Scientist: The target is a peptidase A2 domain-containing protein from Panagrolaimus: MPLCRKILSFDQENVPKIMISPKINGKVFEFILDTGAFATMANKEVWEAIGKPYLHPSNRAVGGIGGHVLPLGRCRVSVEIHGKTSREWLYIIENGMMLFGRNWIDSLTIKIEH

The starting antibody Fv, numbered sequentially along each of VH and VL, is: VH: QVQLQESGAELVRPGASVKLSCKASGYTFTGYYMNWVKQRPGQGLEWIGNIYTATGSINYNQKFKDKATLTVDKSSNTAYIQLSSPTSEDSAVYYCTREEEGIAYWGQGTTLTVSA VL: DIQLTQSPALMSASPGEKVTMTCSASSSVGPIYWYQQKPRSSPKPWIYLTSNLVSGVPARFSGSGSGTSYSLTISSMEAEDAATYYCQQDKRTPYTFGGGTKLELK

Backbone model:
Amino acid sequence: MPLCRKILSFDQENVPKIMISPKINGKVFEFILDTGAFATMANKEVWEAIGKPYLHPSNRAVGGIGGHVLPLGRCRVSVEIHGKTSREWLYIIENGMMLFGRNWIDSLTIKIEH
Amino acid sequence: QVQLQESGAELVRPGASVKLSCKASGYTFTGYYMNWVKQRPGQGLEWIGNIYTATGSINYNQKFKDKATLTVDKSSNTAYIQLSSPTSEDSAVYYCTREEEGIAYWGQGTTLTVSA
Amino acid sequence: DIQLTQSPALMSASPGEKVTMTCSASSSVGPIYWYQQKPRSSPKPWIYLTSNLVSGVPARFSGSGSGTSYSLTISSMEAEDAATYYCQQDKRTPYTFGGGTKLELK
């Protein structure tokens, strides 16, 4: 089972965030683990960095604790964590935090320790 | 429109390495997985692996990791599969496929025959 | 590896009959893809993302399912539908295909 590494944000005074670094279509990105979000989401810059995979329409607002936005769309990506690889839906938002949501937590059987 | 043109049929002796090609046209080559699929005569379909053209990331079926090497040449919009030390078990039709919008576009297939 | 088992391996149907074939996975998958292959031809994409018909596929075809159980249905068999149908998963590497269902006319 993949193990998440806890990383404290130095720009924030207070609450530790659990960070996770999936490899998406061959490139590694840093996400905040957010069990309050269903959808795993990334910003437009990530989408461009992975080669602008096709965006399927998405009719639903996505988000987590900070609120919901209408995504630009969703794309199928290959996600690798600890040598396991699967295809997952990634929602693309114009701006915002990189959230690793329940759809990937459940599918990739992510366990949180510590 | 989208076309995947595979190289012509090959007849090789056992052990003679062979490299098959898949030239893409009608779309922007980068940003898609290119898959390779094997079909032996009268048999089903077997996924060999894929390569993501934007980043070069490769996923191999472990069954083929010591048999097949996947590469791309972005300047010629061409994907390659190289088969090392071919045996009669490698005689098959080899397809390249590219996914877009969940729909796979298939090449016409390359027949490889490995004979003594 | 996720094994896909297609049933039946071989079936026949007369024109106008309803045809249903299944694809069963050894662990949860989704979405899945269906391909039609006729002799001496490459596989043709037929149904993608479990239930969407590829452009040009007749409306008599449908796909459904979730988890470990999926199906392809032809509401009314036509002669041109005789072919071998394969299902495929792309949830986990290695991606795998079912062994195929050969559908014969009559």

Colleague: All structures and binding effects here are computed predictions, not measurements.

Scientist: VH G31, in CDR-H1, grazes target G51. Does G31A bring about stronger binding than the starting design's?

Colleague: No, predicted binding weakens. The variant has no reliable pose, so the contacts don't explain why an added methyl group hurts. The starting design remains the current lead.

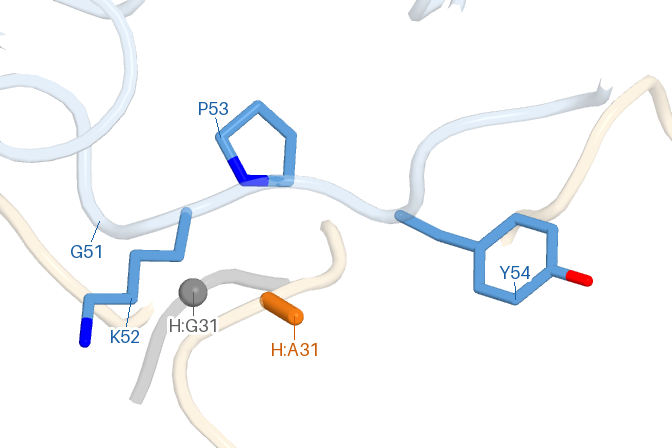
VH G31A near target G51, K52, P53 and Y54, with the old side chain gray, the new one orange and target residues blue. Only one of the repeated predictions is pictured each time, with dashes for its possible hydrogen bonds; a bond that most other predictions lack is treated as absent in the text.

Scientist: VH S57, in CDR-H2, brushes target G26, and VL T93, in CDR-L3, rests against target T85. Would VH S57K + VL T93N make the binder better?

Colleague: Probably not; it looks far worse, and is dropped. Its placement on the target is uncertain, and neither mutation can be blamed alone.

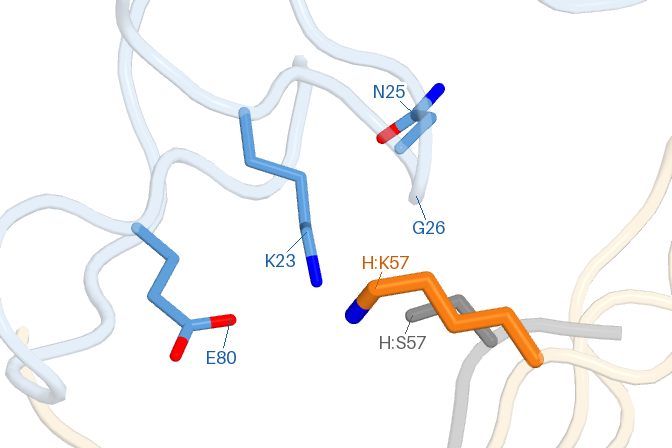
VH S57K, overlaid on the earlier pose, near target K23, N25, G26 and E80.

Scientist: VH G102, in CDR-H3, has no lasting target contact. Would G102D tighten or loosen the grip?

Colleague: Neither, likely; predicted binding is similar, so the current lead stays. VH D102 just reaches target H56, VH E101 settles against that histidine, and VL Y33 hydrogen-bonds to target R76. These additions bring no evident net benefit.

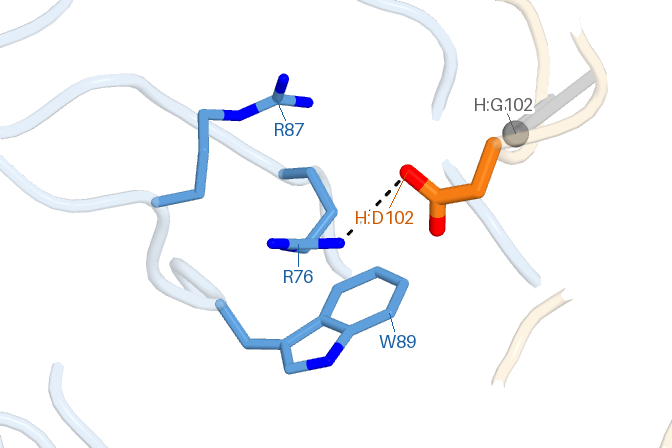
VH G102D with target R76, R87 and W89.

Scientist: VH A54, in CDR-H2, also lacks a steady contact, while VL T93 lies against target T85. Is VH A54G + VL T93I worse at binding than the current lead?

Colleague: No, they're predicted to be comparable, and the pair isn't kept. VH G54 skims target G51, and VL I93 still meets T85, plausibly because isoleucine is branched like threonine. Target R87 gains packing from VH Y33 and a hydrogen bond from VL Y95.

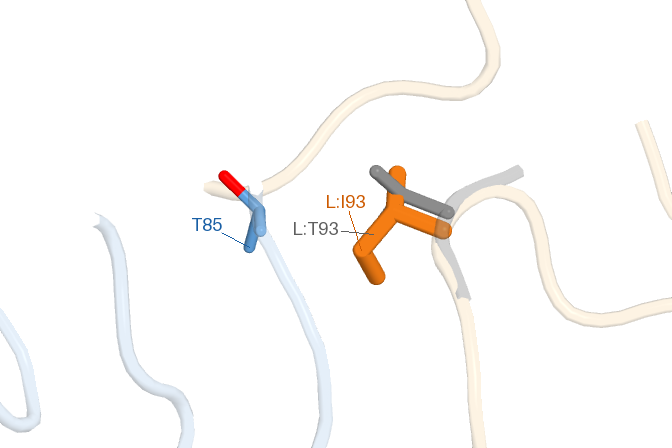
VL T93I beside target T85.

Scientist: VL L49, in CDR-L2, leans on target W89. VL D90, in CDR-L3, forms a salt bridge with target R76 and touches R87. Is VL L49F + D90M worse at binding the target than the current lead?

Colleague: Yes, it is predicted to be far worse, with no dependable pose. Removing a negative charge beside two arginines may be costly, though the bulkier phenylalanine could also contribute.

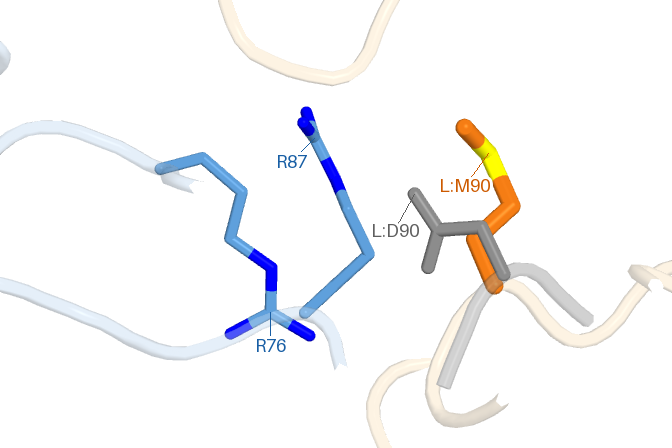
VL D90M with target R76 and R87.

Scientist: VH A54T + VL D90E changes the alanine with no steady partner and lengthens the acid that pairs with target R76. True or false: it strengthens binding.

Colleague: False; computed binding gets weaker, and the pose is unresolved. Glutamate keeps the charge, so side-chain length may matter, unless the threonine is responsible.

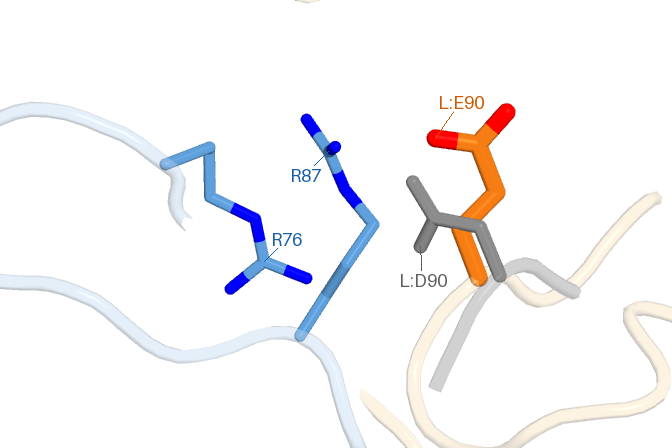
VL D90E with target R76 and R87.

Scientist: VL G30, in CDR-L1, grazes target R76, and VL Y95, in CDR-L3, lies against target R87. Does VL G30S + Y95V bring about stronger binding?

Colleague: No, predicted binding weakens greatly, and no clear pose emerges. Valine probably cannot replace a broad aromatic face against arginine, although the serine's effect isn't separated out.

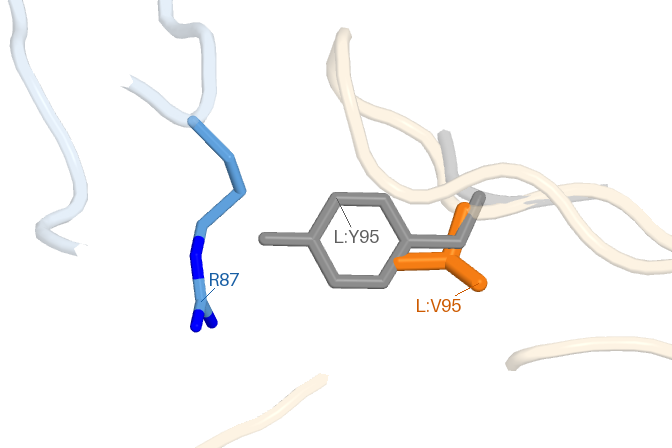
VL Y95V, overlaid on the earlier pose, beside target R87.

Scientist: VL R92, in CDR-L3, contacts target S86, hydrogen-bonds to it and to the S107 backbone, and forms a salt bridge with E88. VL Y95 sits against target R87. Would VL R92S + Y95F make the binder better?

Colleague: Probably not; it looks far worse and cannot be placed reliably. Serine lacks arginine's reach and charge, and phenylalanine lacks tyrosine's hydroxyl, so together they may leave this loop with too little support.

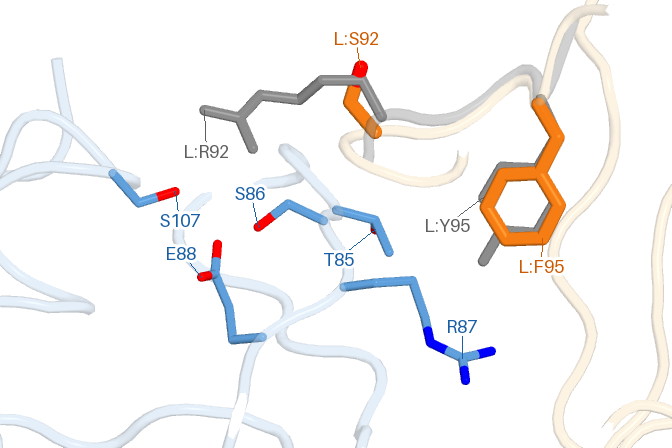
VL R92S + Y95F, overlaid on the earlier pose, with target S86, R87, E88 and S107.

Scientist: VH N59, in CDR-H2, lightly touches target S78 and T85. Would VH N59Q + VL R92L, again replacing the arginine that meets target S86, E88 and S107, tighten or loosen the grip?

Colleague: Loosen it, by the prediction. Losing the arginine's polar contacts could contribute, but without a trustworthy pose the cause stays open.

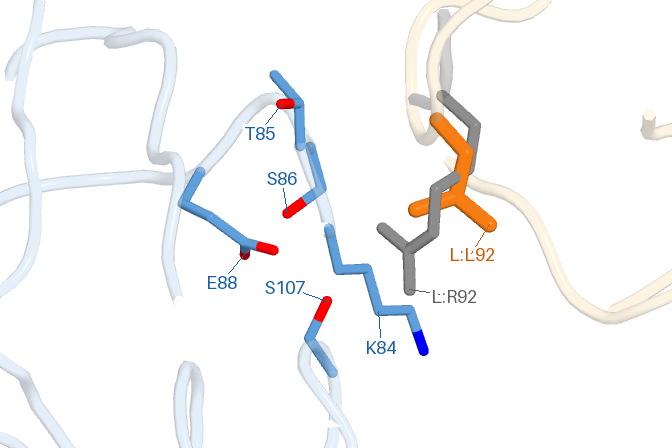
VL R92L with target K84, S86, E88 and S107.

Scientist: Take VL L49, on target W89, and VL D90, by target R76 and R87, again. Is VL L49I + D90S worse at binding than the current lead?

Colleague: Yes, worse in the model, with an uncertain pose. Serine cannot form the salt bridge, and isoleucine may fit the tryptophan differently. The starting design is still the current lead.

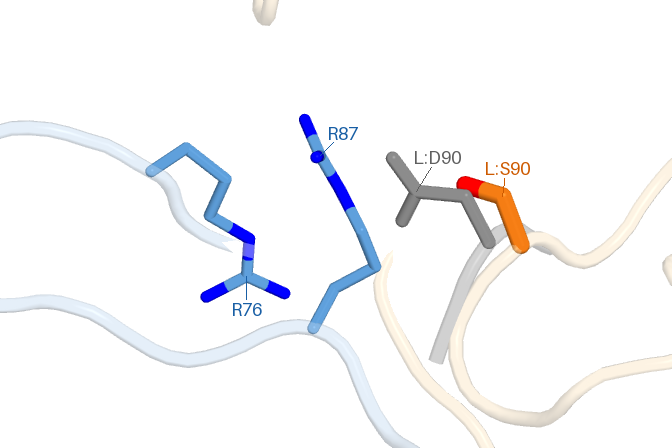
VL D90S with target R76 and R87.

Scientist: VH G31Q + VL R92L replaces the glycine near target G51 and the arginine engaging target S86, E88 and S107. Is it worse at binding the target?

Colleague: No, it is predicted to be about equivalent, and isn't adopted. VH Q31 hydrogen-bonds to the target K52 backbone, and VL L92 rests on target K84 and S86. VH Y32 meets target Y54, VH Y33 hydrogen-bonds to target S78, and VH E101 trades Y54 packing for a hydrogen bond to target H56. These gains may offset the arginine's lost bonds.

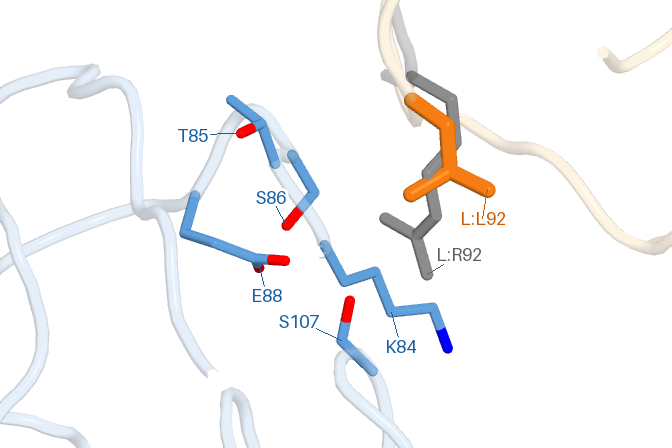
VL R92L among target K84, T85, S86, E88 and S107.

Scientist: VH N59 only brushes target S78 and T85, and VH G102 has no steady partner. True or false: VH N59Q + G102D strengthens binding.

Colleague: True, predicted binding improves, and this becomes the current lead. VH Q59 hydrogen-bonds to target S78, probably thanks to its extra reach, while VH D102 grazes target H56. VL Y33 gains a hydrogen bond to target R76, VL Y95 to R87 and VL K91 to the R87 backbone, though VL R92 loses its salt bridge to target E88. G102D alone was neutral, so the glutamine seems to matter, perhaps only in combination.

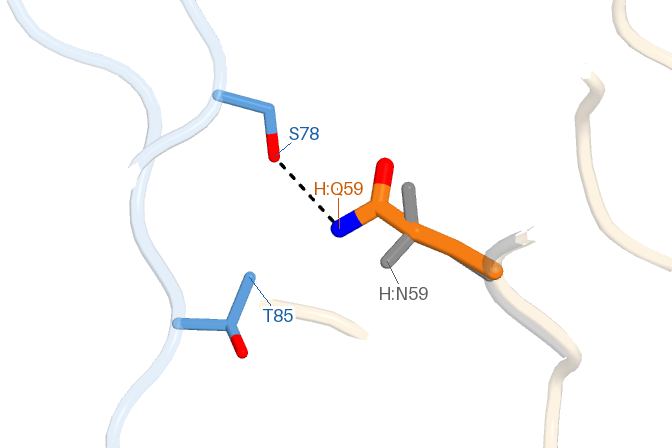
VH N59Q with target S78 and T85.

Scientist: VH S57 now skims target N25 and G26. Does S57A bring about stronger binding than the current lead's?

Colleague: Yes, stronger binding is predicted, and the mutation is carried forward. Alanine makes the same faint contacts. VH E101 gains a hydrogen bond to target H56, while VH Y52 loses packing against target I50. The serine hydroxyl seems dispensable, but the local contacts don't explain the gain.

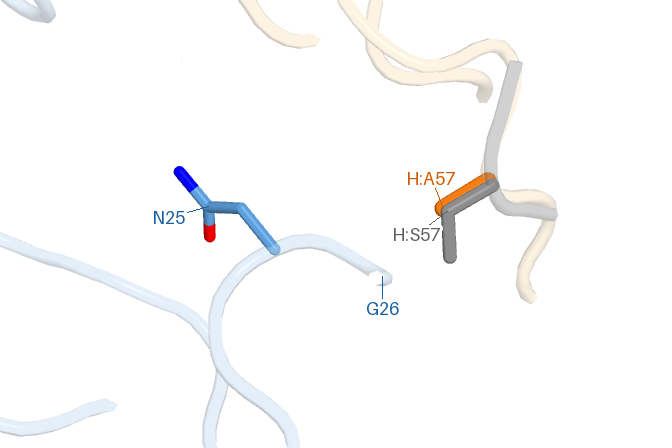
VH S57A beside target N25 and G26.

Scientist: VH Y33, in CDR-H1, packs against and hydrogen-bonds to target N25 and S78. VL D90 pairs with target R76. Would VH Y33W + VL D90T tighten or loosen the grip?

Colleague: Tighten it, in the model, so both join the current lead. VH W33 covers N25 and S78 and keeps the hydrogen bond to N25, while VL T90 hardly reaches target R87. Target R76 loses the salt bridge, VL P31 packing and the VL Y33 hydrogen bond, and now has the like-charged VL K91 nearby. The larger ring may outweigh these losses, but neither mutation is tested alone.

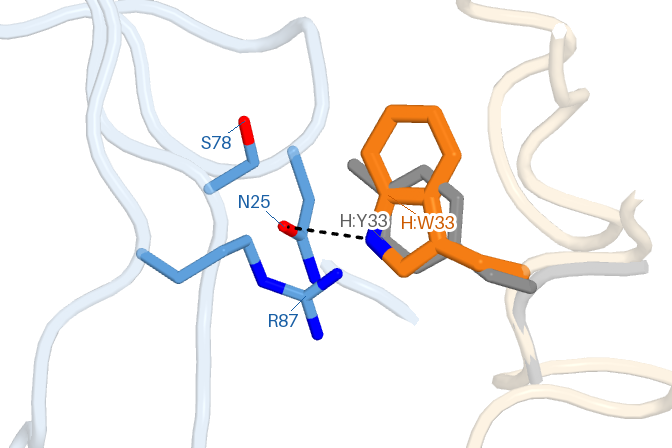
VH Y33W with target N25, S78 and R87.

Scientist: VH A57 grazes target N25 and G26. VH E101, in CDR-H3, hydrogen-bonds to target H56 and lies against H56, R76 and W89. Would VH A57Y + E101L make the binder better?

Colleague: Probably not; it looks worse, and is dropped. VH L101 keeps the packing without the hydrogen bond, and VH Y57 presses on N25 and G26. VH A54 and VL Y95 gain packing on target G51 and R87 respectively, but VH W33, Y52 and T55 all lose hydrogen bonds to N25. The bulky tyrosine may disrupt that polar network.

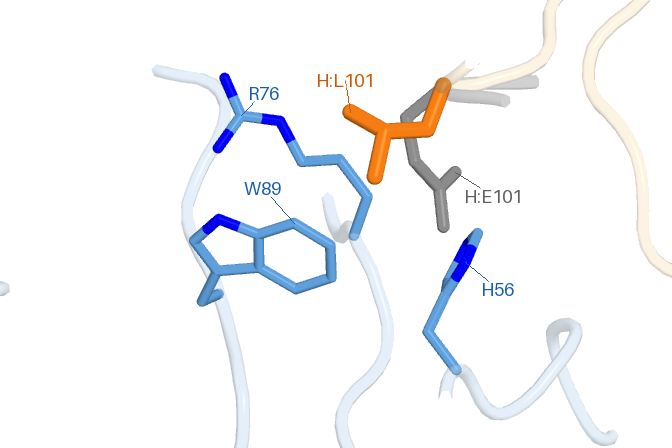
VH E101L with target H56, R76 and W89.

Scientist: VH E101Q alone removes the charge from that glutamate by target H56, R76 and W89. Is it worse at binding than the current lead?

Colleague: No, they're comparable in the prediction, so the current lead stands. VH Q101 retains only the R76 packing, while VH D102 takes over hydrogen bonding to H56. A negative charge at VH 101 therefore seems unnecessary.

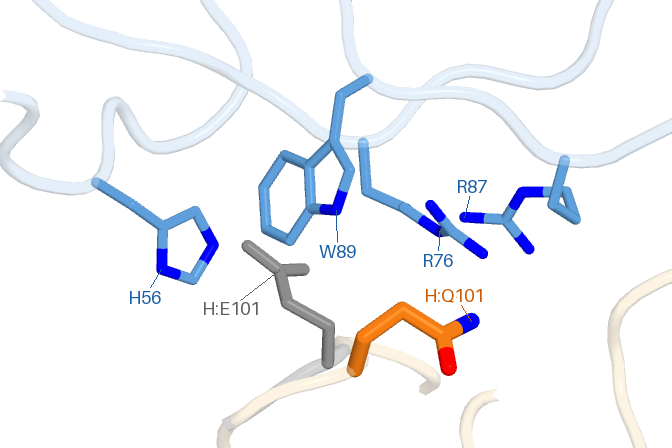
VH E101Q with target H56, R76, R87 and W89.

Scientist: VH E101R + VL T90D reverses the charge by target H56, R76 and W89, and restores aspartate where threonine hardly reaches target R87. Is this variant worse at binding the target?

Colleague: No, it is predicted to be better, and becomes the current lead. VH R101 lies against target Y54, and VL D90 forms salt bridges with R76 and R87. VH D102 hydrogen-bonds to H56 and contacts R76, and VH G31 gains a backbone-to-backbone hydrogen bond with target G51. VL K91 no longer sits close to R76, though VH W33 loses its hydrogen bond to target N25. Better charge pairing is a plausible reason, but the mutations' shares can't be separated.

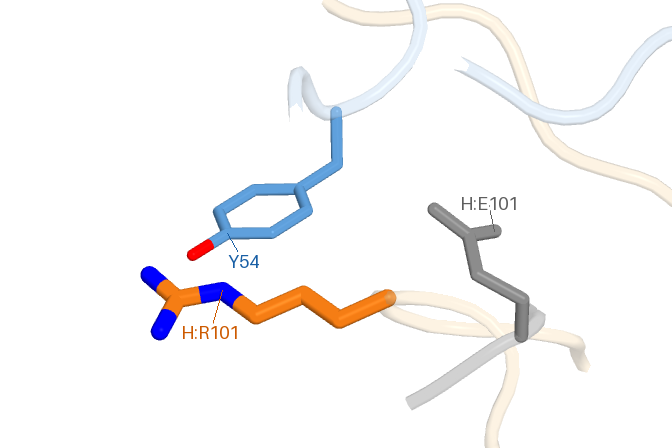
VH E101R beside target Y54, with the earlier binder overlaid on the variant's pose.

Scientist: VL Y33, in CDR-L1, hydrogen-bonds to target R76, and VL Y95 both contacts and hydrogen-bonds to target R87. True or false: VL Y33S + Y95F strengthens binding.

Colleague: False; computed binding is essentially unchanged, and the pair isn't kept. VL S33 has no stable contact, VL F95 still rests on R87, and VH D102 loses a salt bridge to R87. At VL 95, the ring apparently matters more than the hydroxyl.

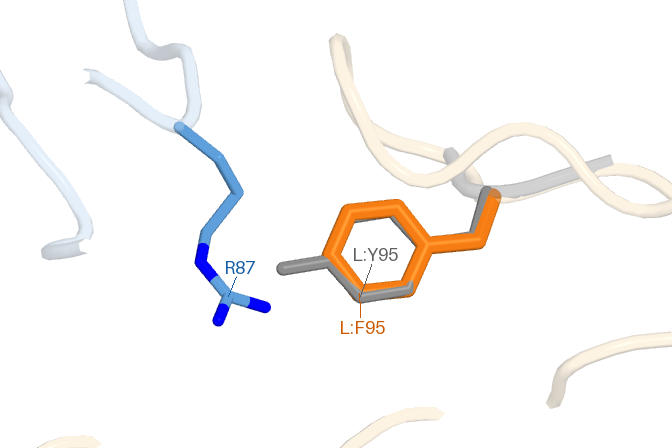
VL Y95F beside target R87.

Scientist: Which design is best overall?

Colleague: The one carrying VH Y33W + S57A + N59Q + E101R + G102D, with VL back at its starting sequence. It is predicted to bind far better than the start, with a confidently modelled interface: VH: QVQLQESGAELVRPGASVKLSCKASGYTFTGYWMNWVKQRPGQGLEWIGNIYTATGAIQYNQKFKDKATLTVDKSSNTAYIQLSSPTSEDSAVYYCTREERDIAYWGQGTTLTVSA VL: DIQLTQSPALMSASPGEKVTMTCSASSSVGPIYWYQQKPRSSPKPWIYLTSNLVSGVPARFSGSGSGTSYSLTISSMEAEDAATYYCQQDKRTPYTFGGGTKLELK

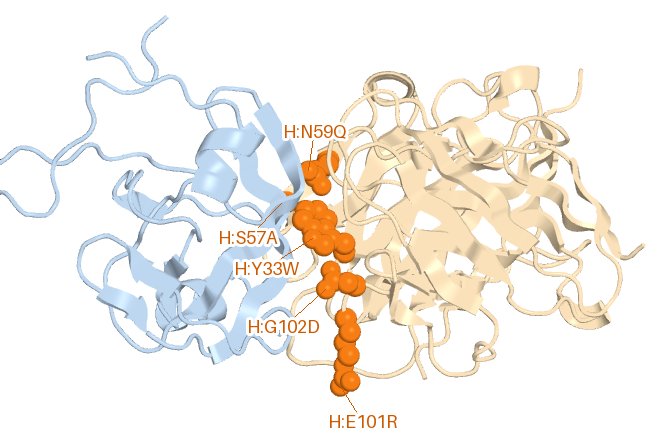
The whole final complex, with the target pale blue, the binder pale orange and side chains that differ from the start as orange spheres.

Scientist: What does this target want from a binder?

Colleague: The predictions favor acids and an aromatic ring around target strand residues R76 and R87: VL D90, VH E99 and VH D102, with tyrosine or phenylalanine at VL 95. Alongside, VL K91 holds the target's R87 backbone, E88 and S107, VL R92 meets S86 and S107, and VL L49 covers W89.

Around target N25 and S78, they favor aromatic VH W33 and Y52, hydrogen-bonding VH T55 and Q59, and a small alanine at VH 57. VH 101 need not be acidic, and accommodates arginine against target Y54.

They suggest avoiding large residues at VH 57, valine at VL 95, serine at VL 92 and most of the tested replacements for VL D90, although each of those warnings comes from paired mutations.